User: The target is a DUF507 domain-containing protein from an Acidobacteriota bacterium.

Target sequence: MRPVVNGTGKRIEFLARAIVNRLEDRGLVEFRDAEAGIIVVAKALGENFAAVEAIEQEARQRLSDRATDHQIEEEMRRIASEKNFIL

Starting binder: SNLGVPVKPKKSAKEIVREARRAAIEALTGKGETEEEREFGRDLAKEGPAAKRWIRRLARKVTKVVRALFN

Predicted structure:
């Protein structure tokens, strides 16, 4: 039912923070409000990844409860192709 | 109130995207710069091959998202 990667929302937020902090620390970007930047990046990543999770749930619904990770990945690629969506 | 995140890029969009992707991959793989980032990657590694596939997908999405923000 759920993706194998637990706590996806918390992980996306952590990644957003790591990204913003690195860009600021390296002097690549000046953020007026770094916390707002973290929220924006996390939201955008989350929205992109929500579509991936929806495709995984559809793949699991099409397959038996005993499907391997490989079988789920193959079905996800088929569903993504049907939807013209890049995983 | 700000309607979005006011940012001033100090380098090219290409350089910003590359470093953002590098930061994400390092954090996801236990090579982050802080102890919290290293612990995060170690915890992900415990989840095996399925986590590895999600890590690759996340890294690709980081590239897309950051490029959209700085174009």
């Amino acid at each position: 039912m759920r993706p194998v990667v637990n706590g996806t929302g918390k992980r996306i937020e952590f990644l957003a923070r790591a990204i913003v902090n690195r860009l600021e620390d390296r002097g690549l970007v000046e953020f007026r409000d770094a916390e707002a930047g973290i929220i924006v990046v996390a939201k955008a990543l989350g929205e992109n990844f929500a579509a991936v999770e929806a495709i995984e749930q559809e793949a699991r619904q099409r397959l038996s409860d005993r499907a391997t990770d490989h079988q789920i990945e193959e079905e996800m690629r088929r569903i993504a192709s049907e939807k013209n969506f890049i995983l | 109130s700000n309607l979005g995140v006011p940012v001033k890029p100090k380098k090219s969009a290409k350089e910003i995207v590359r470093e953002a992707r590098r930061a994400a991959i390092e954090a996801l793989t236990g090579k982050g710069e802080t102890e919290e980032e290293r612990e995060f990657g170690r915890d992900l590694a415990k989840e095996g091959p399925a986590a590895k596939r999600w890590i690759r997908r996340l890294a690709r999405k980081v590239t897309k998202v950051v490029r959209a923000l700085f174009n």

Expert: Every structure and binding outcome here comes from computation, not from experimental measurement.

User: The first step pairs K8Y, in the binder's strand, with I16F, in helix 1. K8 makes a backbone hydrogen bond with target E30, and I16 rests against target L23, L28 and V29. How is the bound state affected?

Expert: It is predicted to be destabilised, so the start remains the running best. Y8 keeps the backbone bond and adds a hydrogen bond to target R32, but F16 loses target L28. The ring may fit that hydrophobic patch poorly, though either mutation could be responsible.

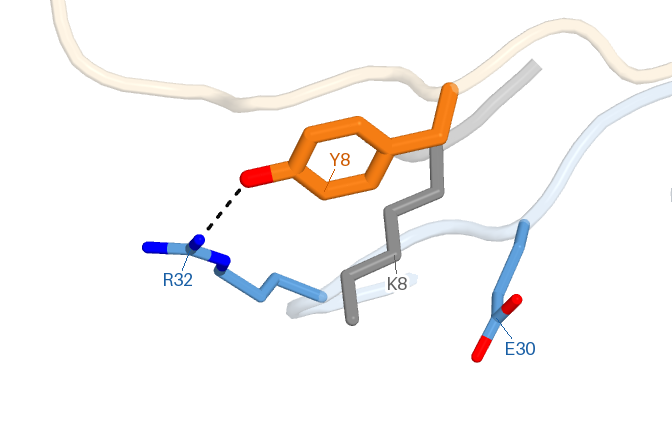
K8Y beside target E30 and R32, with the old side chain gray, the new one orange and target residues blue. Here and below, any dashes link polar atoms that lie close in one sampled model; some don't hold up in repeat predictions, and the text doesn't count them.

User: E36, in binder helix 2, touches target F14. R57, in helix 3, forms a salt bridge with target E73 and contacts L87. Is binding up, down or flat after E36N and R57A?

Expert: Flat, as modelled, so neither is kept. N36 retains target F14 and adds M1, while A57 only grazes N48. The lost bridge may be dispensable here, or offset by new packing elsewhere.

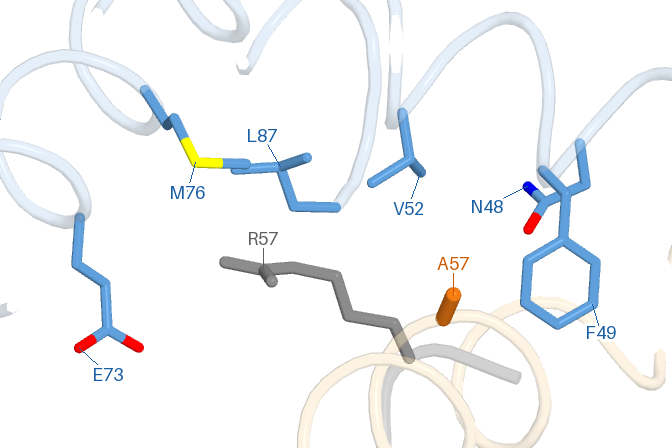
R57A with target N48, E73 and L87.

User: Characterise the effect of N2D with E19V. Binder loop residue N2 has no stable contact. E19, in helix 1, bridges to target R22 and R26 and touches L23 and L28.

Expert: Neutral: predicted binding is about the same, and the start stays. D2 remains unengaged, and V19 holds only target L23 and L28. Binder E37 picks up a bridge to target R22, perhaps compensating.

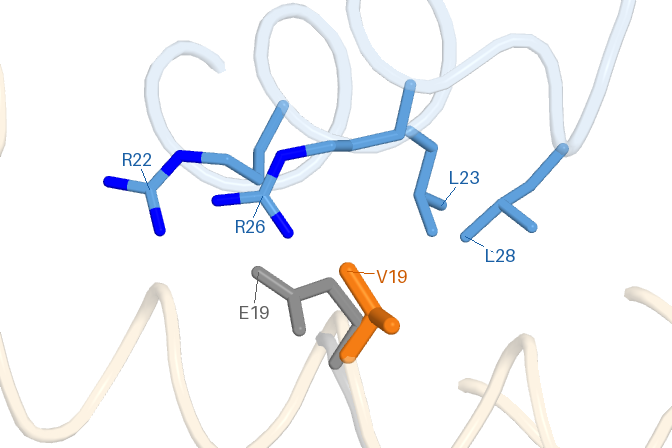
E19V among target R22, L23, R26 and L28.

User: Binder E33, in a loop, bridges to target R22 and R26 while lying near D25. E47, in helix 2, pairs with target R11. What do E33K and E47Q do to the bound state?

Expert: The prediction is destabilisation, and both are dropped. K33 puts a positive charge beside target R22, while Q47 trades its bridge for packing and a hydrogen bond to the backbone of target V4. Removing acids from these arginines probably hurts, but the two effects cannot be separated.

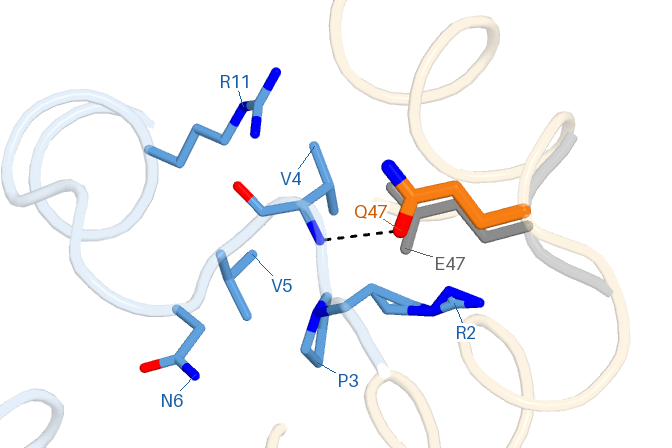
E47Q near target V4 and R11.

User: V65, in binder helix 3, lies against target A44 and L45. Up, down or flat after V65M?

Expert: Computed binding is flat, so V65 stays. M65 contacts target L45 but no longer A44, and its extra length seems to bring no net benefit.

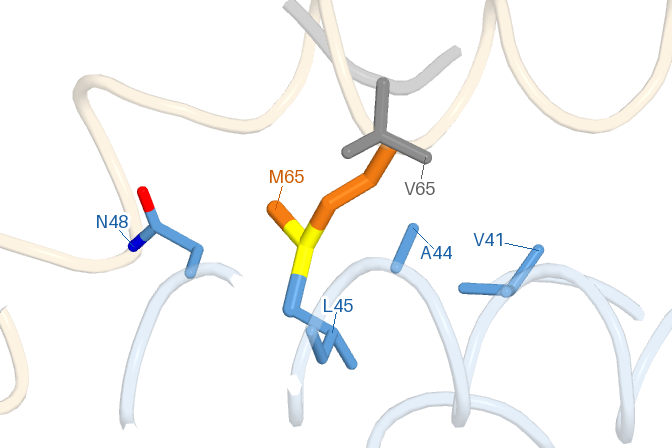
V65M with target V41, A44, L45 and N48.

User: What is the effect of E37D with L69I? In binder helix 2, E37 contacts target F14 and A18. In helix 3, L69 just brushes target V40 and V41.

Expert: Unfavourable: predicted binding suffers, and neither carries forward. I69 settles against both valines, but D37 loses target A18. The shorter acid may lack reach, or the β-branched isoleucine may suit its helix less well.

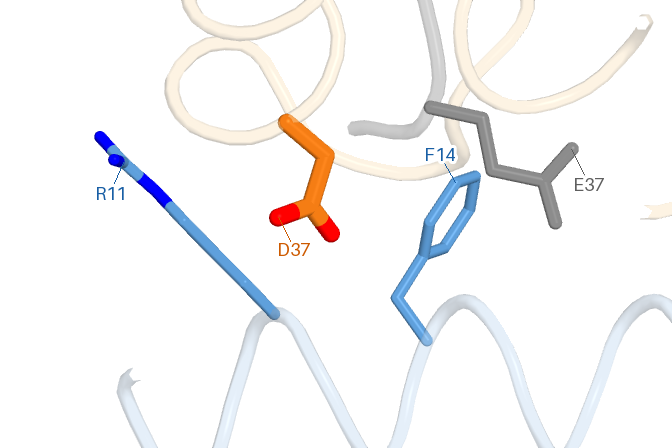
E37D near target R11 and F14, with the old binder laid onto the new pose.

User: How does K8R alone affect the bound state? Binder K8 has just its backbone bond to target E30.

Expert: It is predicted to be stabilised, making this the running best. R8 keeps the same bond, so its own contacts do not explain the gain. Elsewhere, binder R57 gains a bridge to target E56 and binder L69 meets target F31, suggesting an indirect effect.

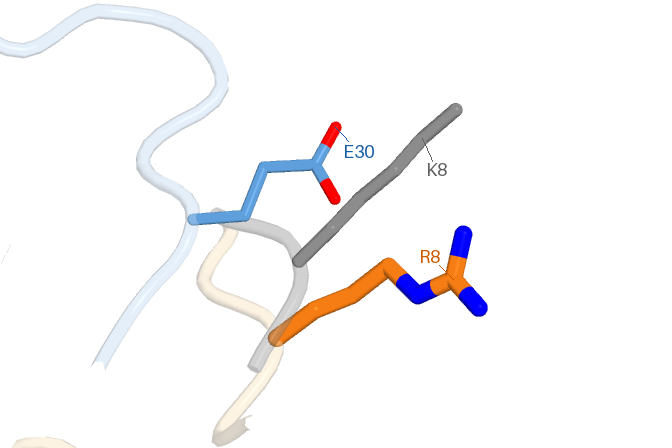
K8R opposite target E30.

User: Binder P9, in the strand, grazes target L28, and F70, in helix 3, leans on target V29. Is binding up, down or flat after P9A and F70P?

Expert: Down in the prediction, so the K8R design stands. A9 still only skims target L28, and P70 has no lasting contact. Proline removes the aromatic packing and may disturb the helix end, though P9A could contribute too.

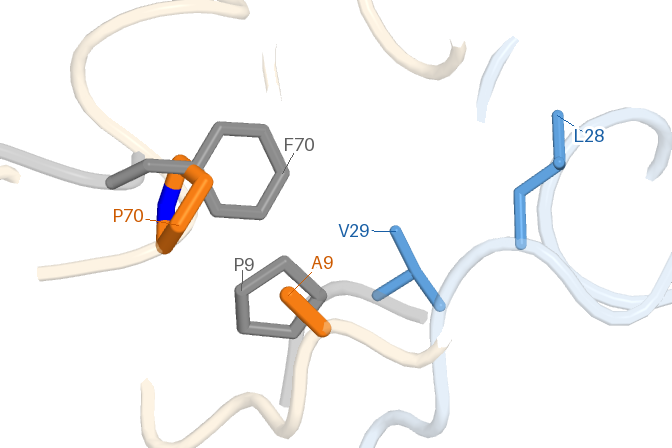
P9A and F70P with target L28 and V29.

User: Characterise K10I with E37W. Binder loop residue K10 touches target G27, shares a backbone bond with L28 and bridges to E30. Binder E37 sits against target F14 and A18.

Expert: Unfavourable for modelled binding, and both are set aside. I10 keeps the backbone bond and contacts target L28, V29 and E30, but cannot form the bridge. W37 adds bulk without new partners. Losing either charge could be the cost.

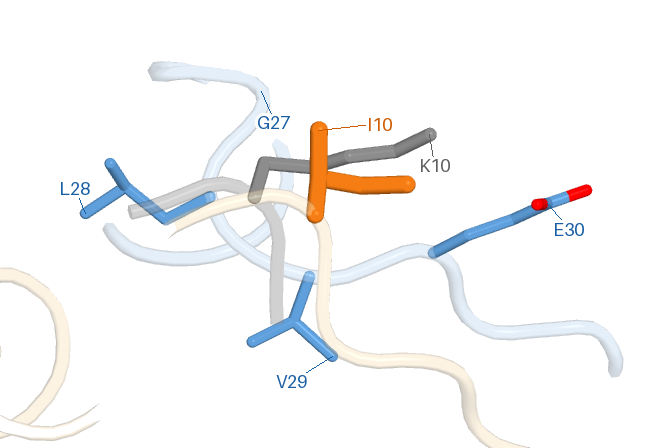
K10I along target G27, L28, V29 and E30.

User: The next step combines R8K with E37Y. Binder R8 has the backbone bond to target E30, and binder E37 still meets target F14 and A18. What happens to the bound state?

Expert: It is computed to be less stable, so R8 and E37 remain. Both new residues keep those contacts, but packing on target L15 and R22 thins elsewhere. Undoing the helpful K8R may explain the decline, so tyrosine cannot be singled out.

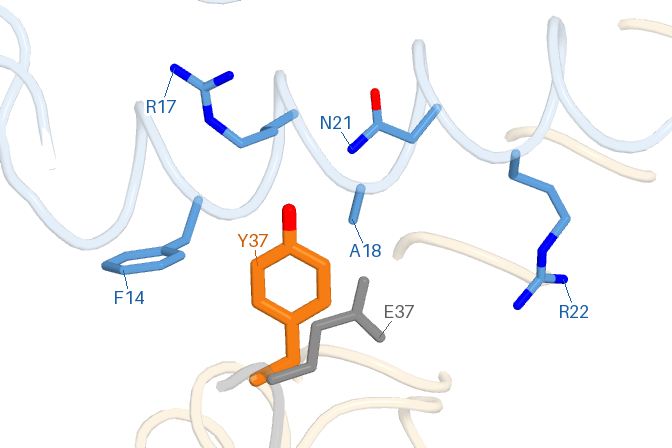
E37Y near target F14, A18 and R22.

User: A27, in binder helix 1, scarcely reaches target L15 and A18. L58, in helix 3, contacts target L15, L45 and F49. Up, down or flat after A27I and L58M?

Expert: Predicted binding is up, and both join R8 in the running best. I27 rests against target L15, while M58 contacts I12, L15 and F49. A larger side chain and a more flexible one plausibly fill this hydrophobic surface better, though neither is tested alone.

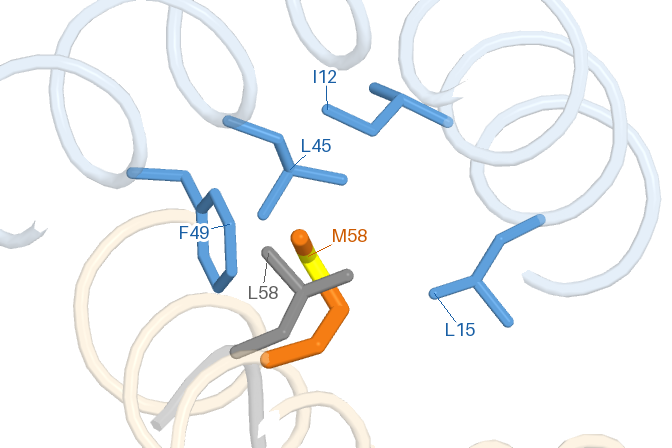
L58M among target I12, L15, L45 and F49.

User: What is the effect of D43N? In binder helix 2, D43 holds target R11 through a salt bridge and a backbone hydrogen bond.

Expert: Unfavourable: binding is expected to suffer, so D43 stays. N43 has no persistent contact, and binder E47, A50 and W54 lose interactions with target N6, P3 and T8, respectively. Since asparagine is nearly the same size, the charge probably anchors this region.

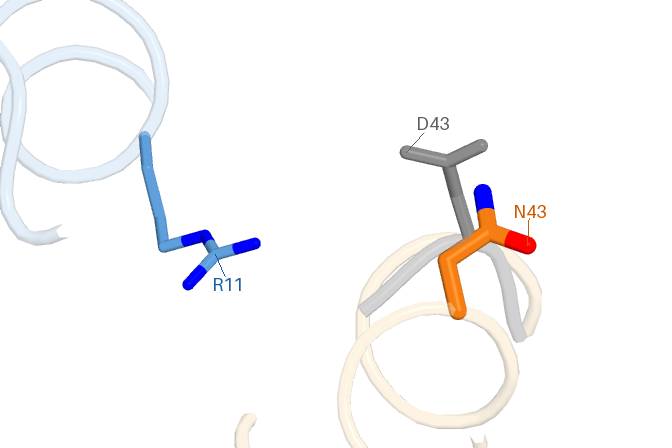
D43N beside target R11.

User: Binder A24, in helix 1, lightly touches target L15 and I19, and binder E33 bridges to target R22 and R26. How do A24M and E33K affect the bound state?

Expert: They destabilise it in the model, and neither is kept. M24 makes fuller contact with target L15 and I19, but K33 faces both arginines with a like charge. Both steps containing E33K fare worse, which suggests repulsion without isolating it.

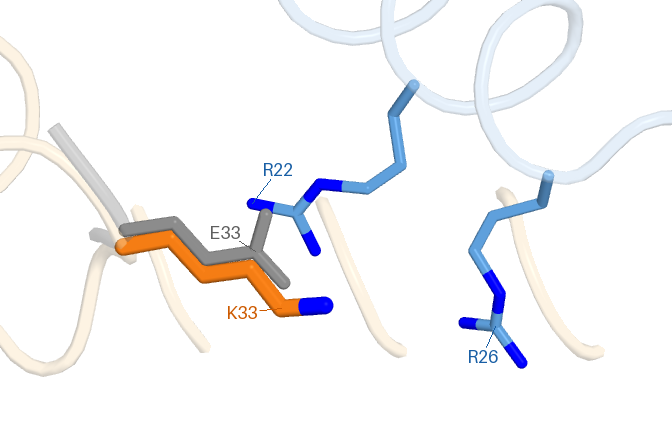
E33K with target R22 and R26.

User: F40, in binder helix 2, lies on target R11 and F14. K61, in helix 3, touches target N48 and hydrogen-bonds to the backbone of I86 and L87. Up, down or flat after F40R and K61A?

Expert: Up, by prediction, and both enter the running best. R40 keeps only target F14, and A61 only target N48, while binder K64 gains packing against target I86. These mostly reduced contacts do not readily explain the improvement, or show which mutation drives it.

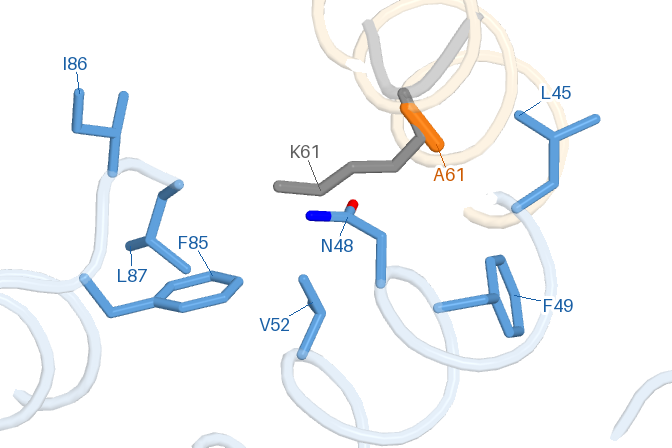
K61A near target N48, I86 and L87.

User: Characterise E19I with F70H. Binder E19 now bridges to target R26 and touches L28, and binder F70 contacts target V29.

Expert: Neutral: computed binding hardly moves, and the running best is unchanged. I19 keeps target L28 without the bridge, and H70 just brushes target V29. As with E19V, the charge at binder position 19 appears dispensable.

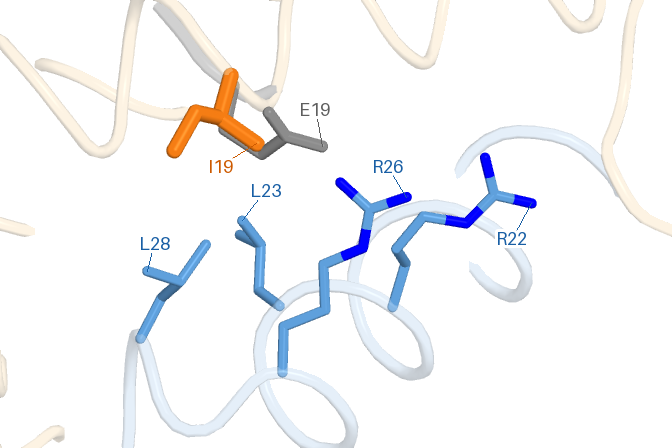
E19I among target R22, L23, R26 and L28.

User: Binder K11, in the loop after the strand, rests on target L28. What does K11F do to the bound state?

Expert: It is essentially unaltered in the prediction, so K11 stays. F11 also contacts target L28, suggesting that lysine's hydrocarbon stem serves about as well as a ring.

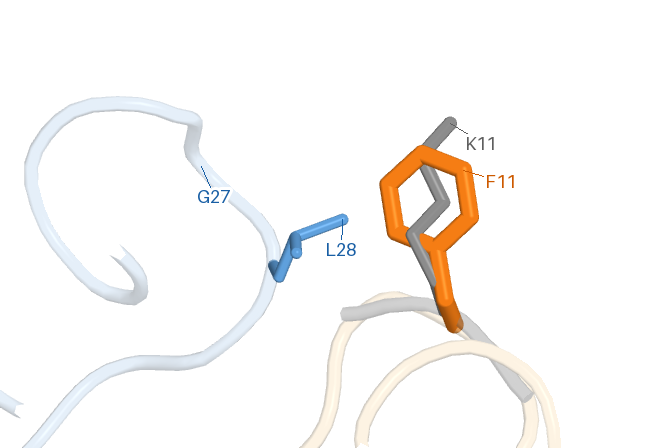
K11F beside target G27 and L28.

User: Which design ranks best overall?

Expert: The one carrying K8R, A27I, F40R, L58M and K61A, whose predicted binding is far better than the start's, with a confidently modelled interface.

Its sequence: SNLGVPVRPKKSAKEIVREARRAAIEILTGKGETEEERERGRDLAKEGPAAKRWIRRMARAVTKVVRALFN

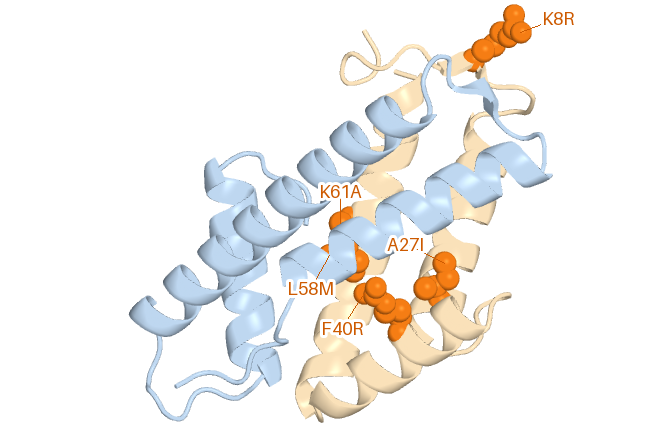
The whole final complex, with the target pale blue, the binder pale orange and side chains that differ from the start as orange spheres.

User: What does this target want from a binder?

Expert: The predictions favour a hydrophobic centre, with binder I27, M58 and V62 covering target I12, L15, I19, L45 and F49. Alongside it, binder P6, R8 and K10 pair backbones with target R32, E30 and L28, and binder I16 covers target L23, L28 and V29. Arginine outperforms lysine at binder position 8, and R40 with A61 is favoured as a pair.

They also favour acids facing the target's arginines: binder D43 and E47 at target R11, and binder E33 and E37 at target R22. The evidence is cleanest for D43, so avoid neutralising it. Paired mutations argue more tentatively against lysine at binder position 33, shorter or aromatic residues at 37, and proline at 70. Binder positions 11, 19 and 65 tolerate the hydrophobic replacements tried, with no predicted gain.